User: My starting design is an 86-residue minibinder: SREEARREVFNYTRLLFMYYYRNGGAQTIVNALYLEARGLGISDQELLQLMEEARDSIEAEDGPRDPEMMVYFDEFLRLVEELLNQ
Its target is a MoaD/ThiS family protein: MRIEVNHEGEVLSVESESPMTISELLNQLEIHSSTVLVVHDDTIVPHTSRIESDISLELIVVSSGG

Predicted complex (target, then binder):
């Protein structure tokens, strides 16, 4: 399956032969899960969500100070 | 591990709240937090405790400067409690 990730205007692409969680995806991309929310179809999805098919995700970088 | 799960939920609570404070959309962050906690095996009672710990952390960092944040956090907490009571 192909996972597209929009992170700060840059589209990253991940190929996987098996399901993975969003947490595992973020680890593979070396993105700290503590810094981002993940959005699919305008909905915030938890980091424990499983990805089982082709999907496009958006990451929202959350800054506490600015 | 259980300690890692608790830290994850604590951090996610803070992250969701900061997003909410800027953008609104309280129901979407409530659902996201609930599902994250369940995915990590965190009980309802533990979730509420971790939310209180997150509240204390935010209050210590920003509360004196922006007491309105605490009003918004208390609304977030109330909505989570409402969800947990069905």
């Amino acid at each position: 399956m192909r996972i597209e990730v929009n992170h700060e205007g840059e589209v990253l692409s991940v190929e996987s032969e098996s399901p993975m969680t969003i947490s595992e995806l973020l680890n593979q991309l070396e993105i700290h899960s503590s810094t981002v929310l993940v959005v699919h179809d305008d909905t915030i999805v938890p980091h424990t969500s499983r990805i089982e098919s082709d999907i496009s995700l958006e990451l929202i970088v959350v800054s506490s100070g600015g | 591990s259980r300690e890692e799960a608790r830290r994850e939920v604590f951090n996610y609570t803070r992250l969701l709240f900061m997003y909410y404070y800027r953008n609104g959309g309280a129901q979407t962050i409530v659902n996201a937090l609930y599902l994250e906690a369940r995915g990590l095996g965190i009980s309802d009672q533990e979730l509420l405790q971790l939310m209180e710990e997150a509240r204390d952390s935010i209050e210590a960092e920003d509360g004196p400067r922006d007491p309105e944040m605490m009003v918004y956090f208390d609304e977030f907490l109330r909505l989570v409690e409402e969800l947990l009571n069905q």
How do they fit together?

Expert: The structures and outcomes here all come from computation, not measurement. Two binder helices form the interface. On helix 1, Y12, L15, L16 and Y19 gather around L37, a strand residue of the target. On helix 2, A32, L35, E36 and L40 follow the target loop from I44 to T48, with E36 hydrogen bonding to the backbone of target H47 and T48. This design is our initial reference, meaning the best so far, on which each round builds and against which it is judged.

User: The first mutation is Y12T, in the binder's helix 1. What happens?

Expert: Y12 rests against target L37 and H47. With threonine there, the design is far less likely to bind, by the model, and has no reliable placement on the target. A short, branched side chain probably cannot span the space that the ring fills.

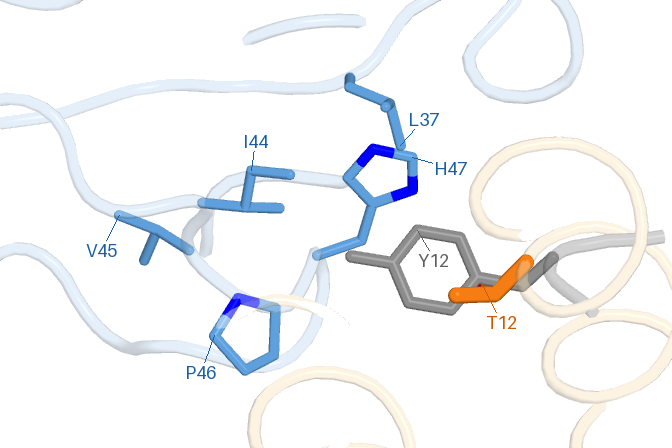
Y12T is shown with the old side chain in gray, the new one in orange, and target L37, I44, V45, P46 and H47 in blue. The close-ups each come from a single predicted structure, whose polar contacts are dashed; a bond that most other predictions lack is treated as absent in the text.

User: What about A60E, in helix 3?

Expert: Binder A60 has no lasting contact with the target. The mutation is predicted to be neutral, so the reference stands. Glutamate finds no partner either, which suggests that the position lies outside the interface.

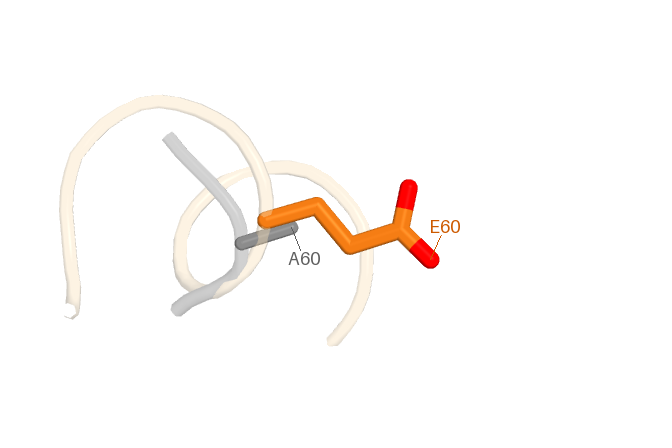
Binder mutation A60E is shown, with no target residue near enough to draw.

User: And M18F, in helix 1?

Expert: Binder M18 only grazes target V62. The modelled interaction gets stronger, and M18F enters the reference. The phenylalanine lies against target S64 and G65, so a larger side chain may help by reaching further along the target's C-terminal tail.

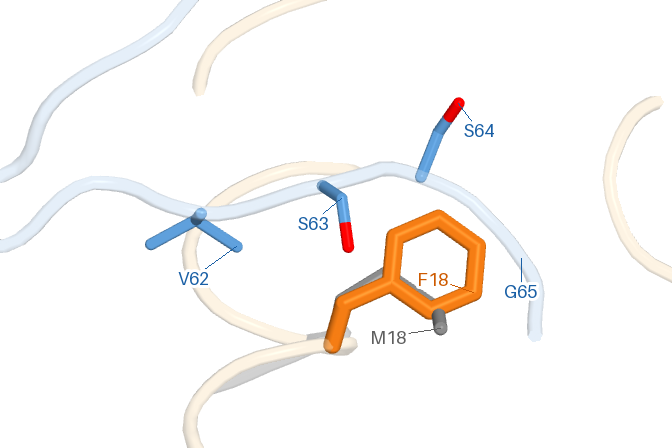
M18F appears beside target V62, S63, S64 and G65.

User: How does R38E, in helix 2, fare?

Expert: Binder R38 makes no consistent contact with the target. The variant ranks about level with the reference and is not kept. Glutamate also stays clear of the target, which is probably why reversing the charge matters so little.

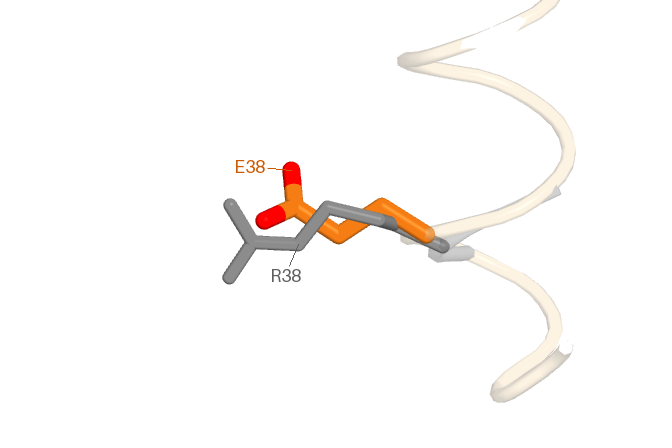
Binder mutation R38E is shown, with no target residue within drawing range.

User: What does A32Y do, on the same helix?

Expert: Binder A32 sets its methyl group against target I44. Tyrosine is predicted to be severely deleterious, and alanine stays. No dependable bound arrangement emerges, probably because the helix passes too close to the target loop to admit a large ring.

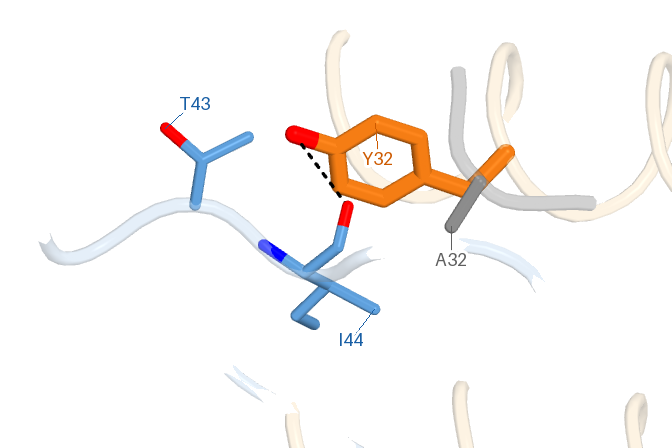
A32Y is drawn with target T43 and I44.

User: What about N11D, in helix 1?

Expert: Binder N11 has no regular partner on the target. The modelled interaction is essentially unchanged, and the reference keeps asparagine. Aspartate brushes target S34, apparently too lightly to matter.

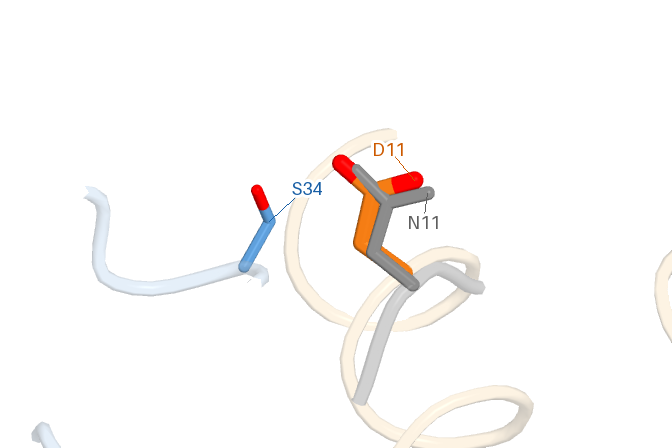
N11D is shown next to target S34.

User: Suppose E8H, N11T and D62T come together.

Expert: In the binder's helix 1, E8 skims target S33 and N11 has no stable contact, while D62 in helix 3 skims target G65 and G66. The combination ranks lower and is dropped. H8 now meets target H47 and T11 meets target S34, while T62 loses touch with the tail. These contacts do not explain the decline, and no single mutation can be blamed.

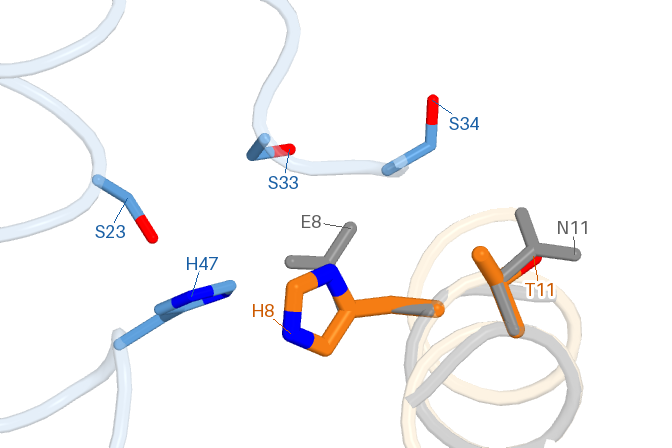
E8H and N11T appear with target S23, S33, S34 and H47.

User: What happens with L15F, in helix 1?

Expert: Binder L15 nestles among target S34, T35, V36, L37 and V62. The variant is far inferior by the score, so leucine remains. The model cannot place this binder with confidence. Phenylalanine is also hydrophobic, but its rigid ring probably overfills a hollow that suits leucine.

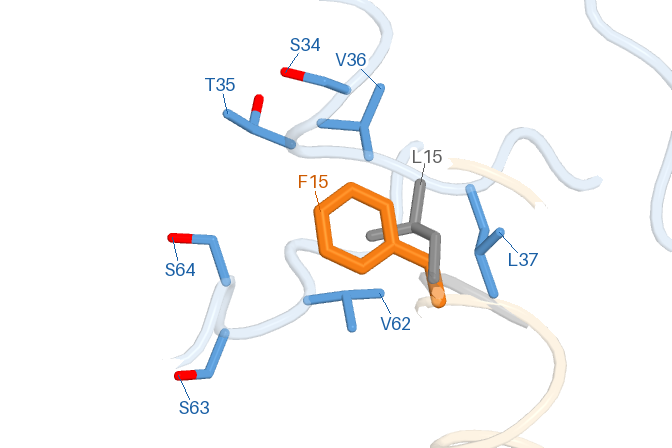
L15F is drawn among target S34, T35, V36, L37, V62, S63 and S64.

User: How about T28D, R38E and D62H together?

Expert: On the binder's helix 2, T28 lightly touches target I44 and R38 has no partner. Binder D62 grazes target G65 and G66. This design is more likely to bind, by the model, and all three mutations join the reference. D28 brushes target D42 and I44, H62 brushes target G65, and E38 remains out of contact. Binder R22 also loses a hydrogen bond to the backbone of target S63. None of this accounts for the gain. R38E was neutral alone, which hints at the other two, but neither is isolated.

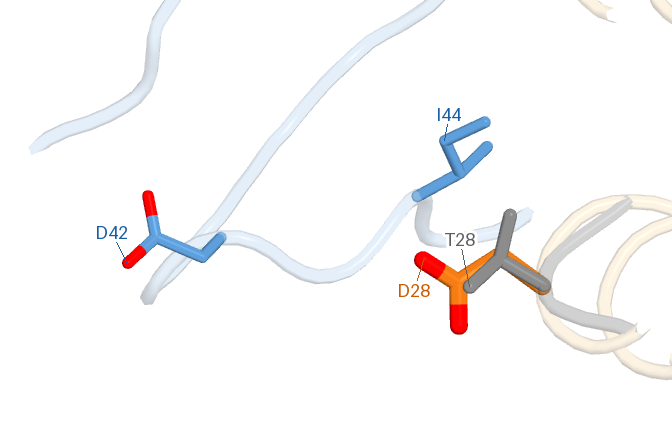
T28D is shown with target D42 and I44.

User: And A26S, in a binder loop?

Expert: A26 does not engage the target. Serine is predicted to be neutral and is not carried forward. It makes no lasting contact itself, and although binder D28 gains a hydrogen bond to the backbone of target I44, that brings no evident advantage.

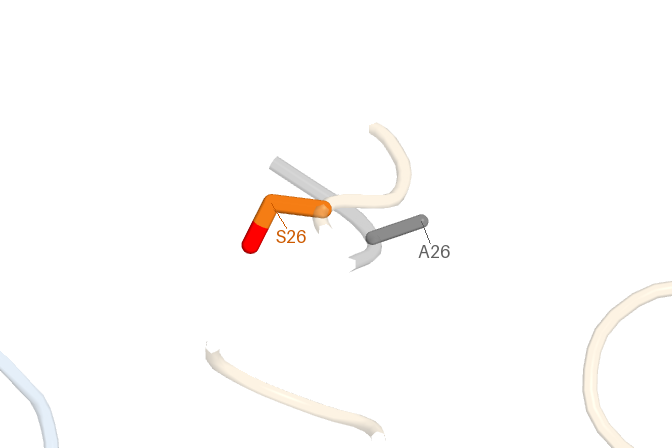
Binder mutation A26S is shown, with no target residue close enough to include.

User: What does A32L do?

Expert: Binder A32 sits against target I44. With leucine, the modelled interaction gets weaker, so the reference holds. Leucine reaches target I44, V45 and P46, and binder N11 picks up target S34. However, binder L16 loses target L37, and binder E36 loses its packing against target P46. The extra bulk may wedge the surfaces out of alignment, consistent with the larger penalty for tyrosine.

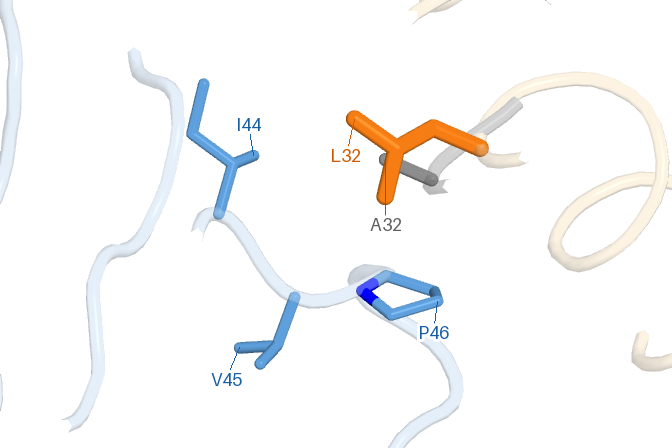
A32L appears beside target I44, V45 and P46.

User: What about a round with R14H, Y19V and E36M?

Expert: Binder R14 just reaches target S64, and binder Y19 lies against target L37, I44 and I60. Binder E36 contacts target P46 and H47 and hydrogen bonds to the backbone of H47 and T48. The variant ranks far lower and is discarded, with no trustworthy complex predicted. Valine lacks tyrosine's reach and methionine cannot replace the carboxylate's hydrogen bonds. Either could matter, but the three effects cannot be separated.

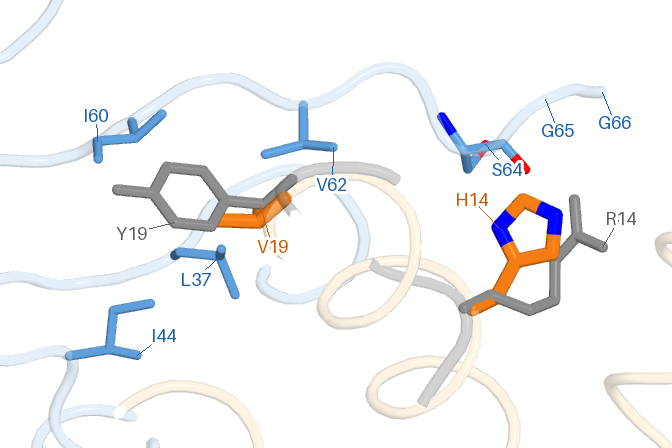
Y19V and R14H are laid onto the earlier design's pose, with target L37, I44, I60, V62, S64, G65 and G66.

User: How does H62Y fare, in helix 3?

Expert: Binder H62 makes glancing contact with target G65. The variant is about as likely to bind as the reference, by the model, so histidine stays. Tyrosine rests on target G65 and hydrogen bonds to its backbone, while binder D28 bonds to the backbone of target I44. The glycine-rich tail may be too mobile for a closer grip to pay off.

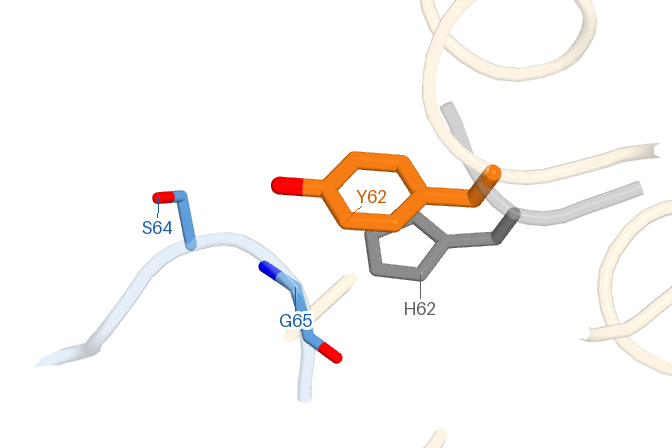
H62Y is drawn with target S64 and G65.

User: And F18R?

Expert: In the current reference, binder F18 leans on target S64. The two designs are comparable by the score, and phenylalanine is retained. Arginine lightly touches target S34, V62 and S63. An aromatic ring therefore seems unnecessary here, and a long side chain reaching the tail may serve about equally well.

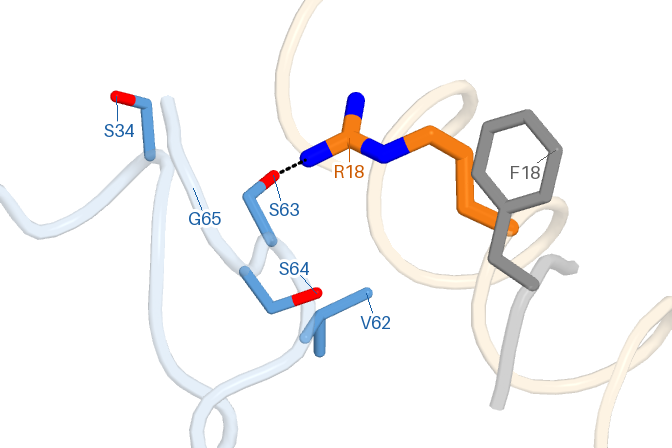
F18R is shown with target S34, V62, S63, S64 and G65.

User: What happens with Y19Q, E36K and E61L?

Expert: Binder Y19 covers target L37, I44 and I60, and binder E36 holds the target loop from P46 to T48. E61, in the binder's helix 3, has no persistent contact. The set is predicted to be strongly deleterious and is not adopted. The binder has no convincing position on the target. Glutamine offers less hydrophobic surface, and lysine cannot accept hydrogen bonds from backbone amides. Both are plausible causes, though neither is tested alone.

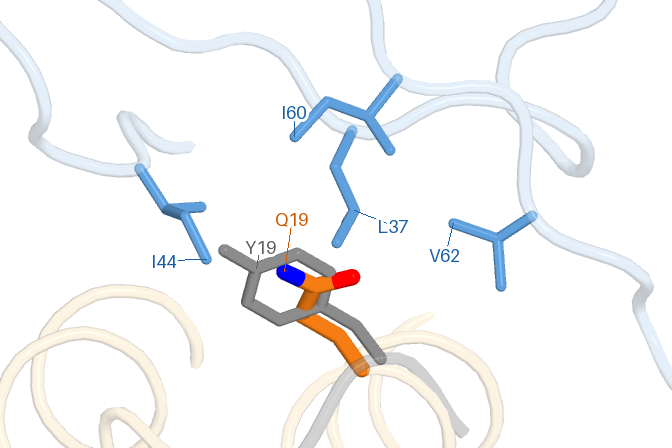
Y19Q is overlaid on the earlier design's pose, with target L37, I44, I60 and V62.

User: What about L35H, in helix 2?

Expert: Binder L35 lies against target P46. Histidine is inferior by the score, so leucine is kept. The new side chain only skims target P46 and T48, and its polar ring is probably a poorer match for proline's nonpolar surface.

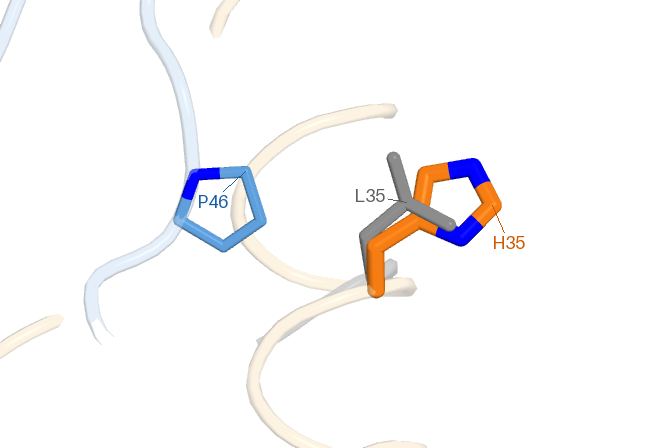
L35H appears next to target P46.

User: And L16A, in helix 1?

Expert: Binder L16 contacts target L37 and I44. The mutation is predicted to be beneficial and becomes part of the reference. Alanine itself has no regular contact with the target, but binder I29, on helix 2, now settles against those same two residues. Trimming the leucine may give its neighbor room to cover the patch with a better fit.

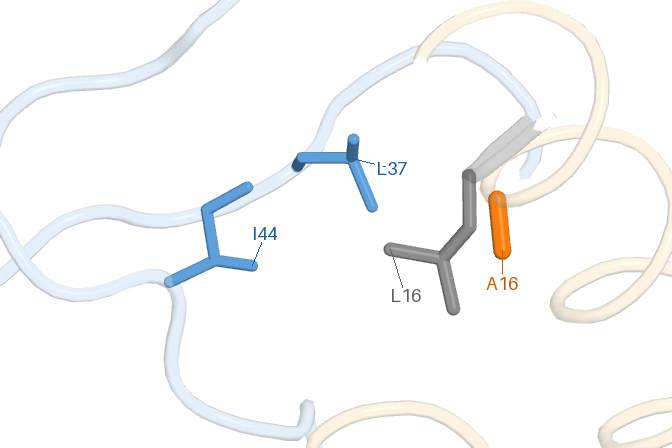
L16A is drawn with target L37 and I44.

User: With A16 in place, what does L15F do?

Expert: Binder L15 now sits among target S34, T35, L37 and V62. The modelled interaction again gets much weaker, and the reference is unchanged. Once more there is no reliable bound structure. Shrinking the adjacent residue does not rescue the ring, suggesting that the limit comes from the shape of the target's hollow.

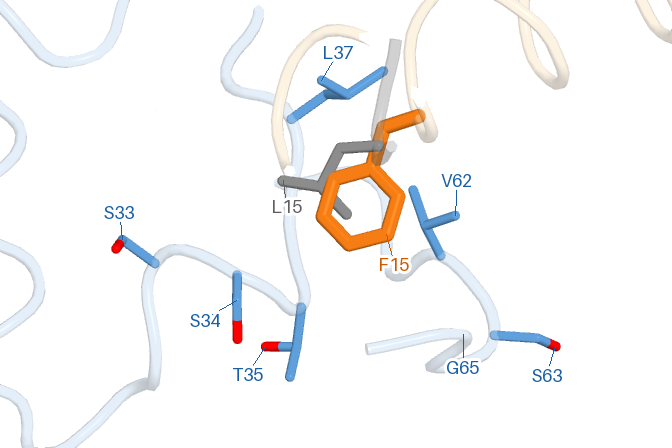
L15F is shown among target S33, S34, T35, L37, V62, S63 and G65.

User: Which design is best overall?

Expert: The one carrying L16A, M18F, T28D, R38E and D62H. It ranks far higher than the start, and its interface is predicted with confidence.

Its sequence is: SREEARREVFNYTRLAFFYYYRNGGAQDIVNALYLEAEGLGISDQELLQLMEEARDSIEAEHGPRDPEMMVYFDEFLRLVEELLNQ

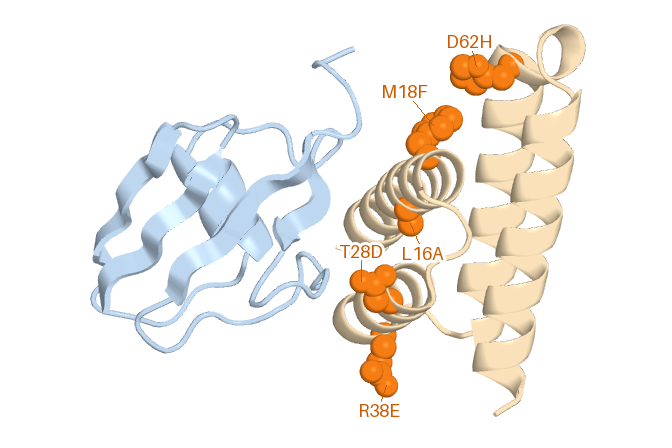
The whole final complex shows the target in pale blue and the binder in pale orange, with side chains that differ from the start as orange spheres.

User: So what does this target want from a binder?

Expert: The predictions favor closely fitted hydrophobic cover for target L37 and I44. On the binder's helix 1, that means a large ring like Y12, which spans target L37, P46 and H47, and leucine at 15, between target S34, T35, L37 and V62. Binder Y19 bridges target L37, I44 and I60. A small residue at binder position 16 is favored, apparently because it lets binder I29 join that patch.

On helix 2, the predictions favor alanine at 32 against target I44 and leucine at 35 against target P46. Binder D28 adds contact with target I44, binder L40 meets target T48, and binder E36 hydrogen bonds to the backbone of target H47 and T48. Y19 and E36 look worth preserving, although the evidence comes only from combined mutations. At the rim, binder N11 meets target S34 and binder R22 bonds to the backbone of target V62. Binder positions near the target's tail allow more choice, with phenylalanine or arginine at 18 and histidine or tyrosine at 62 faring similarly.

By the model, the binder changes to avoid are shortening Y12, putting a ring at 15, adding bulk at 32, making 35 polar, and replacing Y19 and E36 together. Extra contacts alone are a poor guide, since the predictions favor side chains whose size fits the central patch.